Side chain edits on a minibinder for a phosphatase-like domain

The starting design was a helical minibinder of 63 residues that sat with its second helix, fourth helix and C-terminal end against its target, a beta-lactamase hydrolase-like protein phosphatase-like domain-containing protein from Alphaproteobacteria.

Target: MDIRKITDRYNVSPQINPEDAPAIKAAGITTVICNRPDAEVPPSHQSDAMREAVEAAGLRFEVLPITHQTMTPDRVAQQAALVDASEGPVLAYCASGTRCSILWALSQAGKQSSDAILSAVAQAGYDLGALRPTLDAAAAAQR

Starting design: NPEREEEARELFERVGRAAGKDPGEARLYRAAAEIAYRQDPSLLEKWKKLSPEEVMDEAIRRQ

Structure prediction before any mutation:
Amino acid sequence: MDIRKITDRYNVSPQINPEDAPAIKAAGITTVICNRPDAEVPPSHQSDAMREAVEAAGLRFEVLPITHQTMTPDRVAQQAALVDASEGPVLAYCASGTRCSILWALSQAGKQSSDAILSAVAQAGYDLGALRPTLDAAAAAQR
Amino acid sequence: NPEREEEARELFERVGRAAGKDPGEARLYRAAAEIAYRQDPSLLEKWKKLSPEEVMDEAIRRQ
């Protein structure tokens, strides 16, 4: 199990396993967000199976699938809302944790500098430098 | 390798153009393809043979 911290409230990881749920709880996570569509994983790791294991460990489980068709401003906003509604730290997962990190980065555009955003995800292990033009444009649109 | 980097840049530009008329969407999908390439540069040879839409899908699915 590989929890990668972006902020005190937002952590990401590659695909988790159902049996990871107790360790995720023990790490202080209160909400798990699944950003990975069911079509990408075998039945053992689809959202219904993961929900059962995660909720049995006493964690909230939320599903917000992200594909190339659904990496949209509305989904970015929904991810941010799930993080805000969580009582404590969040763990979001996808295939590698990169989609989850992109969602967070986009949600922060205009709220902190692009340098700070990219530094936070880089400290978690994600080189998202290619997003800088997107982050800059999103920040400019909010002014 | 300058030649490989140039081919990669051309691929990312094709992906951005195929994402449609919205400049923000084009930038996002170009960035997603570049991020996936930086994580695994061997993808370039496969992706050169795929449509831009297939590249966008694979880039996101790997993330």

From the binder's second helix, Arg27, Ala31, Glu34 and Ile35 covered a largely nonpolar target patch made of Leu128, Ala130, Leu131 and Pro133. Binder Leu28 rested on the target's Met71, and binder Gln39 hydrogen-bonded to its Thr98. The binder's Tyr29, Met56, Asp57 and Ile60 gathered around target His68, while its tail lay along target Ser96, Thr98 and Arg99. All structures and effects on binding here were computed predictions, not measurements.

Each round edited the best design so far, called the parent sequence. The first tried Q63L, and the binder ended up with better predicted binding. Like glutamine, the terminal leucine hydrogen-bonded through its backbone to the target's Ser96, Thr98 and Arg99. It still lay against Thr98 but no longer against Arg99. Elsewhere, binder Ile35 reached target Ala130 and binder Glu53 reached target His68, so the gain may have reflected a subtle resettling of this particular design. Q63L was carried forward.

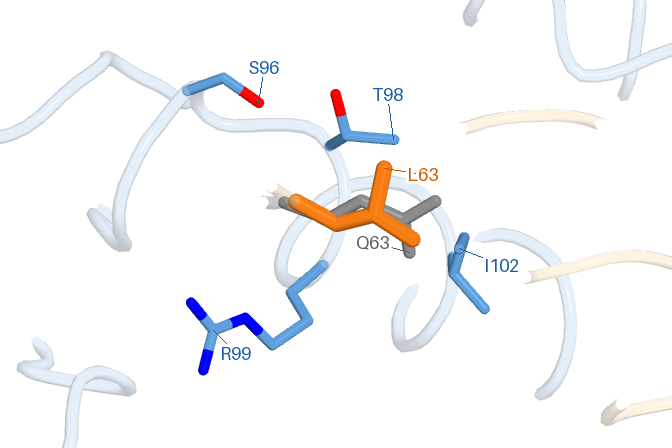
Q63L, with the old side chain in gray, the new one in orange, and target Ser96, Thr98, Arg99 and Ile102 in blue. Throughout, dashed lines are the polar contacts of just the one model drawn; some don't hold up in repeat predictions, and the text doesn't count them.

The R61W variant was predicted to be a far worse binder than the parent sequence. On the fourth helix, Arg61 had rested against the target's Glu40 and hydrogen-bonded through its backbone to target Arg99. Tryptophan kept the Glu40 contact but lost that bond, and binder Glu53 left target His68. A bulky neutral ring was probably a poor substitute for a flexible positive chain beside an acidic residue. Arg61 stayed.

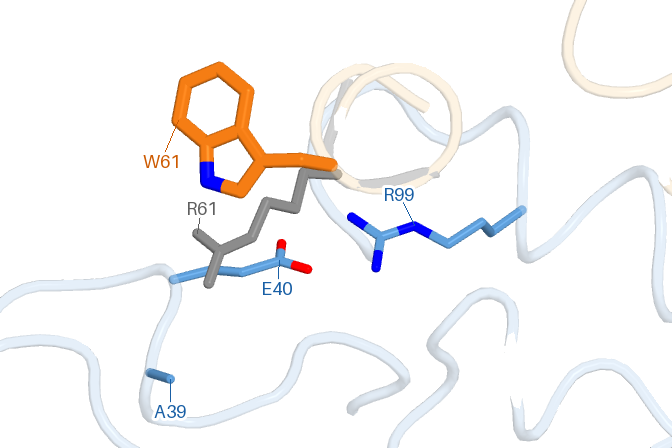
R61W beside target Ala39, Glu40 and Arg99.

The M56L variant was expected to bind more avidly than the parent sequence. Both side chains lay against the target's His68 from the fourth helix, so the contacts alone did not explain the gain. Leucine is similarly hydrophobic but less flexible, and may have offered the ring a steadier surface. M56L joined the parent sequence.

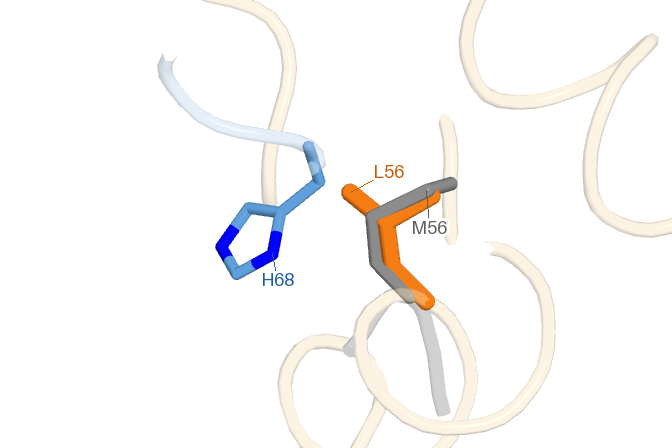
M56L next to target His68.

With A32I adopted, the target was predicted to be held more tightly. Alanine at this second-helix position had made no lasting target contact, whereas isoleucine reached His68. Binder Asp57 stopped pressing on that histidine and binder Arg61 lost its backbone bond to target Arg99, but the added nonpolar contact apparently mattered more. A32I was kept alongside Q63L and M56L.

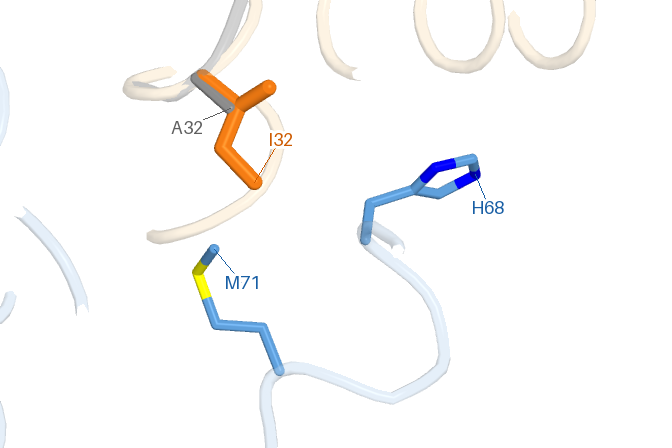
A32I with target His68 and Met71.

The short version for Q39R: likely no change in binding. Arginine hydrogen-bonded to the target's Thr98 from the second helix just as glutamine had, and its extra length and charge found no new partner. The edit was set aside.

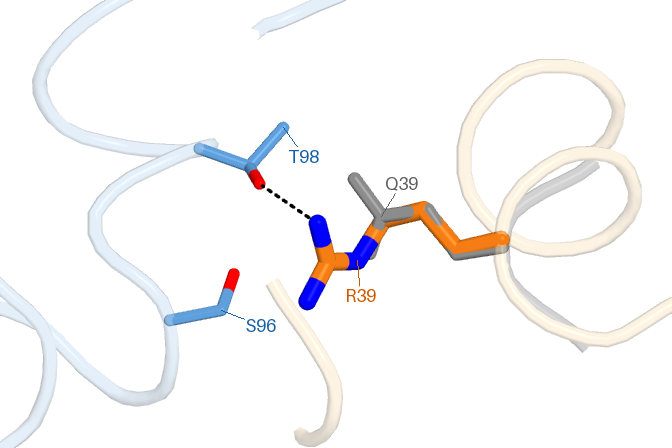
Q39R near target Ser96 and Thr98.

As for Q39M, the binder was modelled as binding about as well as before. Methionine gave up the hydrogen bond and only grazed the target's Ser96 and Thr98. The bond therefore seemed to be worth little, as often happens when water can satisfy the same groups. Gln39 remained.

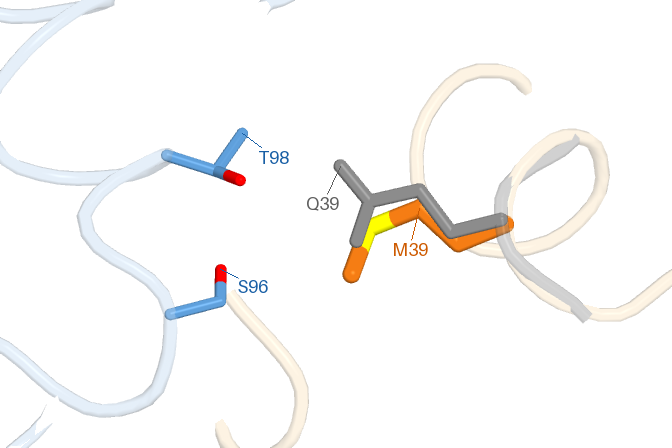
Q39M alongside target Ser96 and Thr98.

The Q39E variant was computed to be about as good a binder as the parent sequence. Glutamate preserved the hydrogen bond to target Thr98. With positive, negative and nonpolar replacements all tolerated, this position showed no clear chemical preference, and none was adopted.

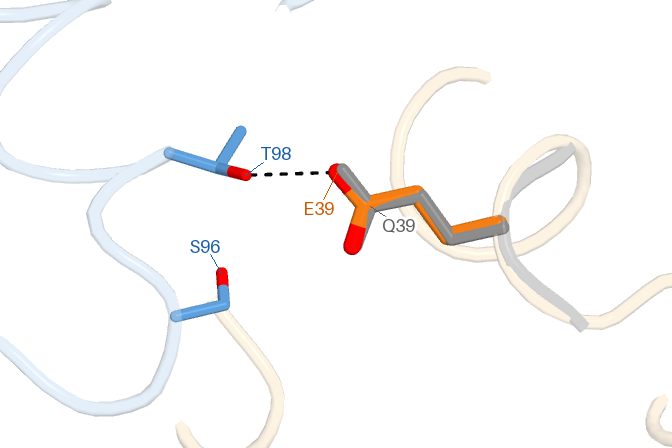
Q39E with target Ser96 and Thr98.

The E34M variant was likely to bind about as well as the parent sequence. Methionine replaced glutamate against the target's Ala130, while along the same helix binder Arg27 gained contact with target Thr134 and binder Ile35 lost Ala130. A greasier side chain here brought no evident net benefit and was not kept.

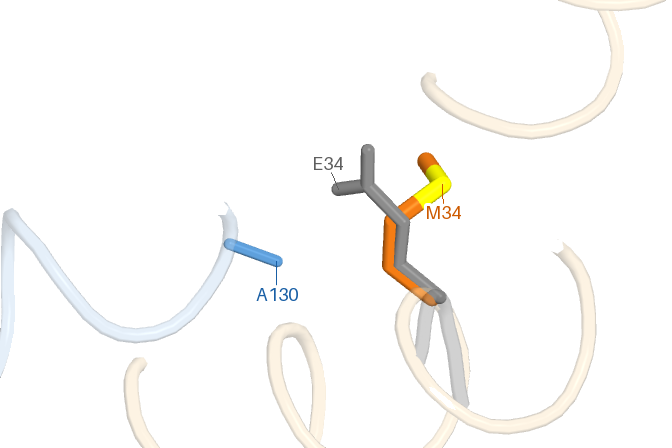
E34M beside target Ala130.

Had L56Q been adopted, the predicted hold on the target would have been weaker. Glutamine still touched target His68, but binder Ile32 lost that residue and binder Leu28 lost target Met71. New contacts from binder Asp57 to His68, including a hydrogen bond, and from binder Ile35 to target Leu131 did not compensate. The polar amide probably unsettled the hydrophobic cluster around the histidine.

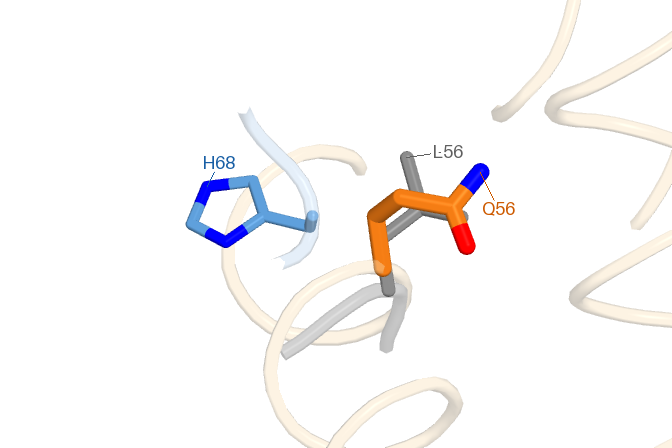
L56Q with target His68.

For E34Q, the short version was no predicted change. Glutamine lay on the target's Ala130 as glutamate had. Removing the charge while keeping the shape suggested that the charge contributed little, and Glu34 stayed.

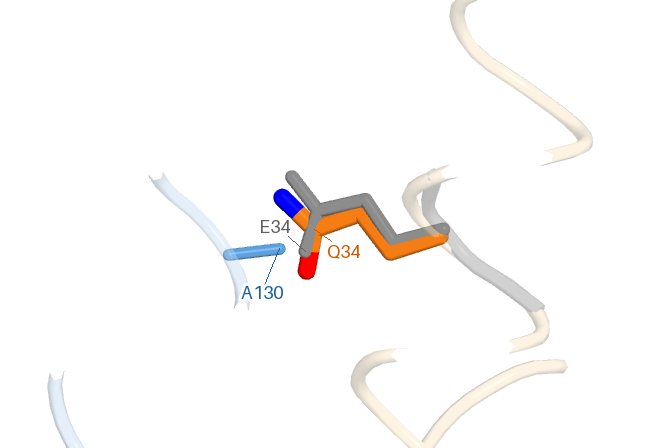
E34Q next to target Ala130.

With R27T, the binder ended up with about the same expected affinity. Threonine maintained the second helix's contact with target Pro133 despite being much shorter and uncharged. A modest patch of carbon seemed enough for the proline ring. The parent sequence kept Arg27.

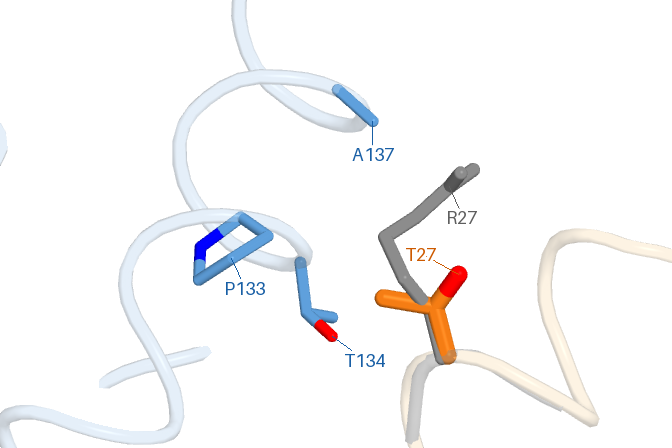
R27T near target Pro133, Thr134 and Ala137.

The R61K variant was predicted to be as good a binder as the parent sequence. By this stage Arg61 hydrogen-bonded to the backbone of the target's Ala39. Lysine lost that bond but stayed against target Glu40. Set beside the tryptophan result, this suggested that a flexible, positive side chain mattered more than any particular hydrogen bond. Arginine was retained.

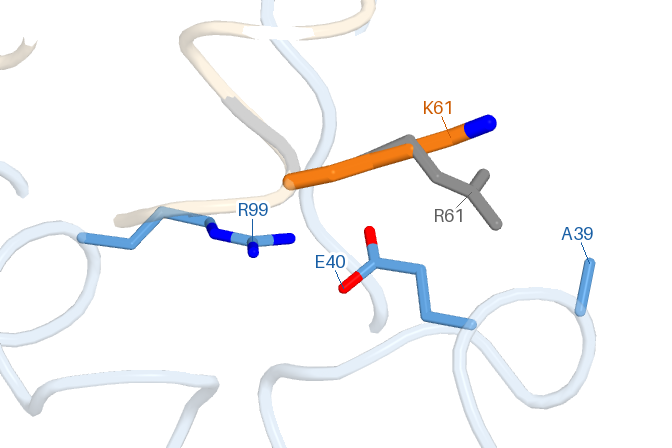
R61K with target Ala39, Glu40 and Arg99.

The R62K variant was expected to bind about as avidly as the parent sequence. This residue at the end of the fourth helix hydrogen-bonded to target Ser96 through its backbone, which lysine did equally well. The edit was not carried forward.

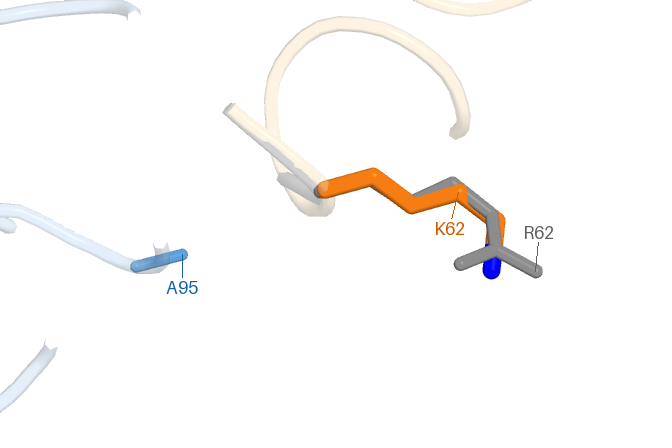
R62K beside target Ala95.

With Y29M in place, the target was modelled as held about equally tightly. Tyrosine on the second helix had both leaned on target His68 and hydrogen-bonded to its backbone. Methionine kept only the packing, and binder Glu53 came into contact with the histidine too. Either the bond was dispensable or the new contact offset its loss. Tyr29 remained.

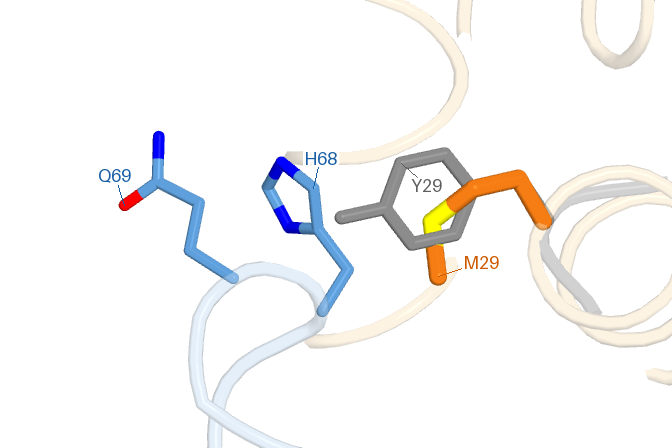
Y29M near target His68 and Gln69.

In short, E34T likely left binding unchanged. The small, branched threonine still reached the target's Ala130, as had every longer side chain tried here, so this contact seemed undemanding. The parent sequence stood.

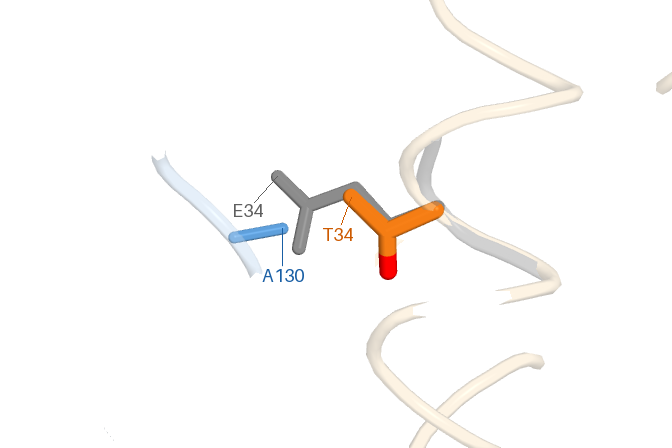
E34T with target Ala130.

As for A31L, predicted binding ended up far worse. Leucine met the same target residues as alanine, Ala130 and Leu131, but binder Ile35 lost Ala130 and binder Tyr29 lost its hydrogen bond to the target's His68 backbone. The likeliest reading was that alanine's methyl group already filled the space, and leucine pushed the second helix out of position. Ala31 stayed.

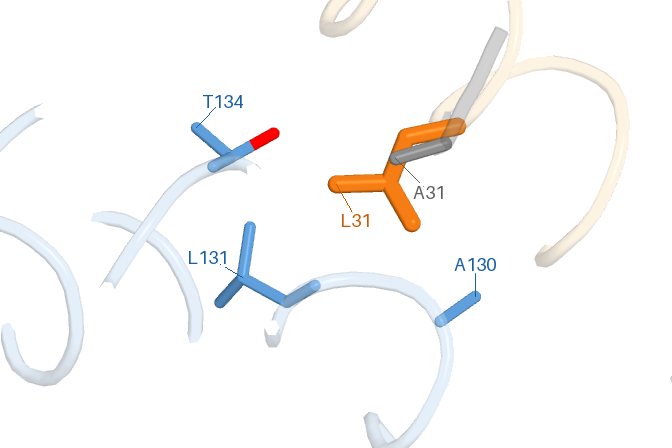
A31L alongside target Ala130, Leu131 and Thr134.

The L56E variant was computed to be a worse binder than the parent sequence. Glutamate stayed against target His68 but produced the same shifts as glutamine: binder Asp57 and Ile35 gained contacts, while binder Ile32 and Leu28 came away from target His68 and Met71, respectively. Since the neutral and charged versions behaved alike, polarity was the probable cause. Leu56 was retained.

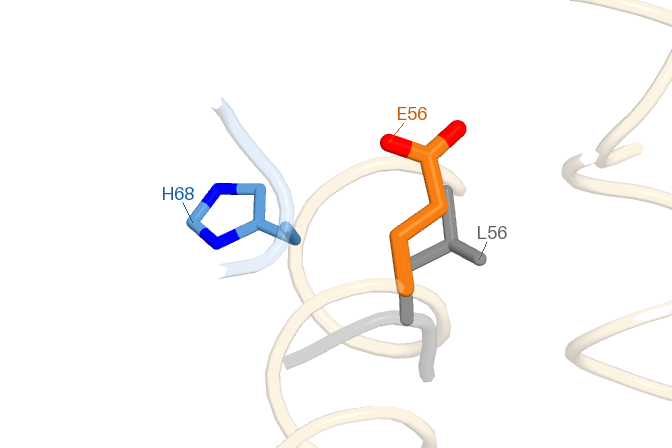
L56E beside target His68.

The L63Q variant was likely to bind about as well as the parent sequence. Restoring the original glutamine preserved the backbone bonds to target Ser96, Thr98 and Arg99 and the packing against Thr98, though binder Ile35 lost target Ala130. Leucine's earlier advantage was not evident with Ile32 and Leu56 present, so it may have depended on context. The reversal offered no gain, and Leu63 stayed.

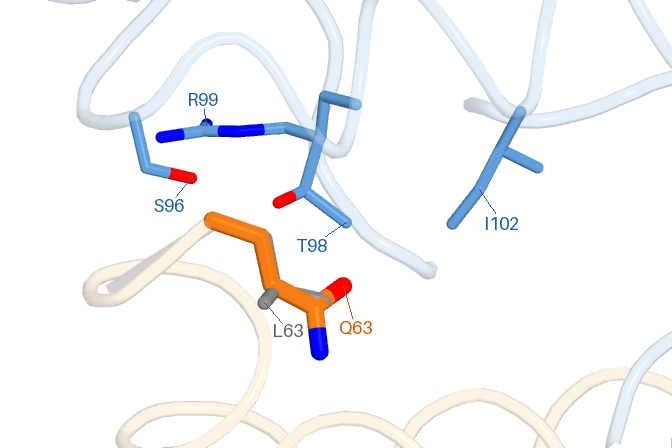
L63Q with target Ser96, Thr98, Arg99 and Ile102.

Had I35L been adopted, the predicted grip on the target would have been about the same. Leucine kept isoleucine's contacts with target Leu128 and Ala130 and added target Ile102. Either hydrophobic shape seemed to suit this patch, and the extra contact brought no evident advantage.

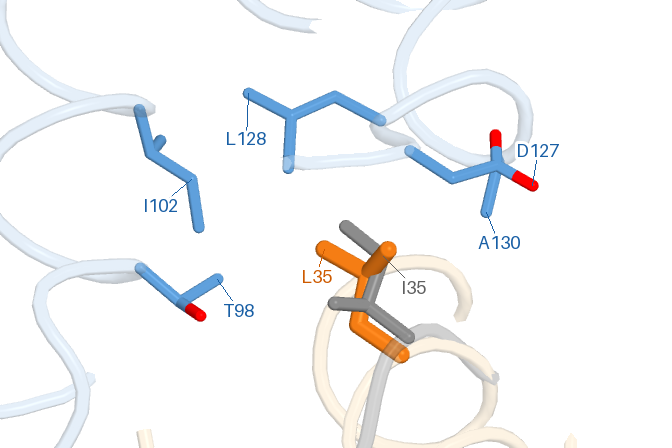
I35L among target Thr98, Ile102, Asp127, Leu128 and Ala130.

The best design overall was A32I+M56L+Q63L, which had a confidently modelled interface and was predicted to bind far better than the start.

Final design: NPEREEEARELFERVGRAAGKDPGEARLYRAIAEIAYRQDPSLLEKWKKLSPEEVLDEAIRRL

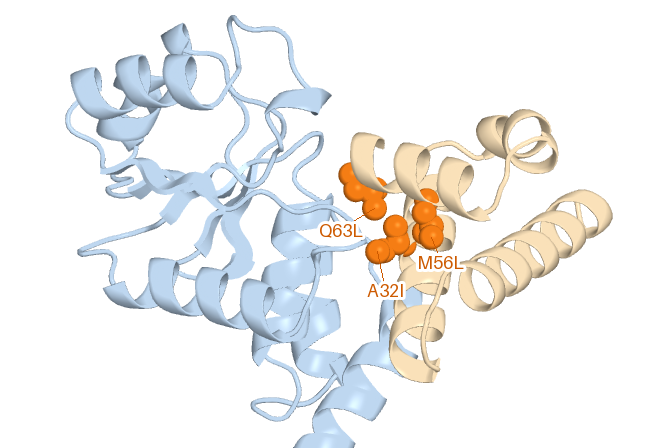
The final complex, with the target in pale blue, the binder in pale orange, and the side chains changed by A32I+M56L+Q63L as orange spheres.

For this target, the predictions favored a hydrophobic surround for His68, with isoleucine at binder position 32 and leucine at 56 alongside Tyr29 and Ile60. They also favored a small residue at 31 against target Ala130 and Leu131, and a flexible positive one at 61 beside target Glu40. Isoleucine or leucine served at 35. The binder's tail met target Ser96, Thr98 and Arg99 mainly through its backbone, with leucine at 63 at least as good as glutamine, while binder positions 27, 29, 34, 39 and 62 tolerated the replacements tried. The choices the predictions counted against were polar side chains at 56 and, above all, extra bulk at 31 or a large aromatic ring at 61.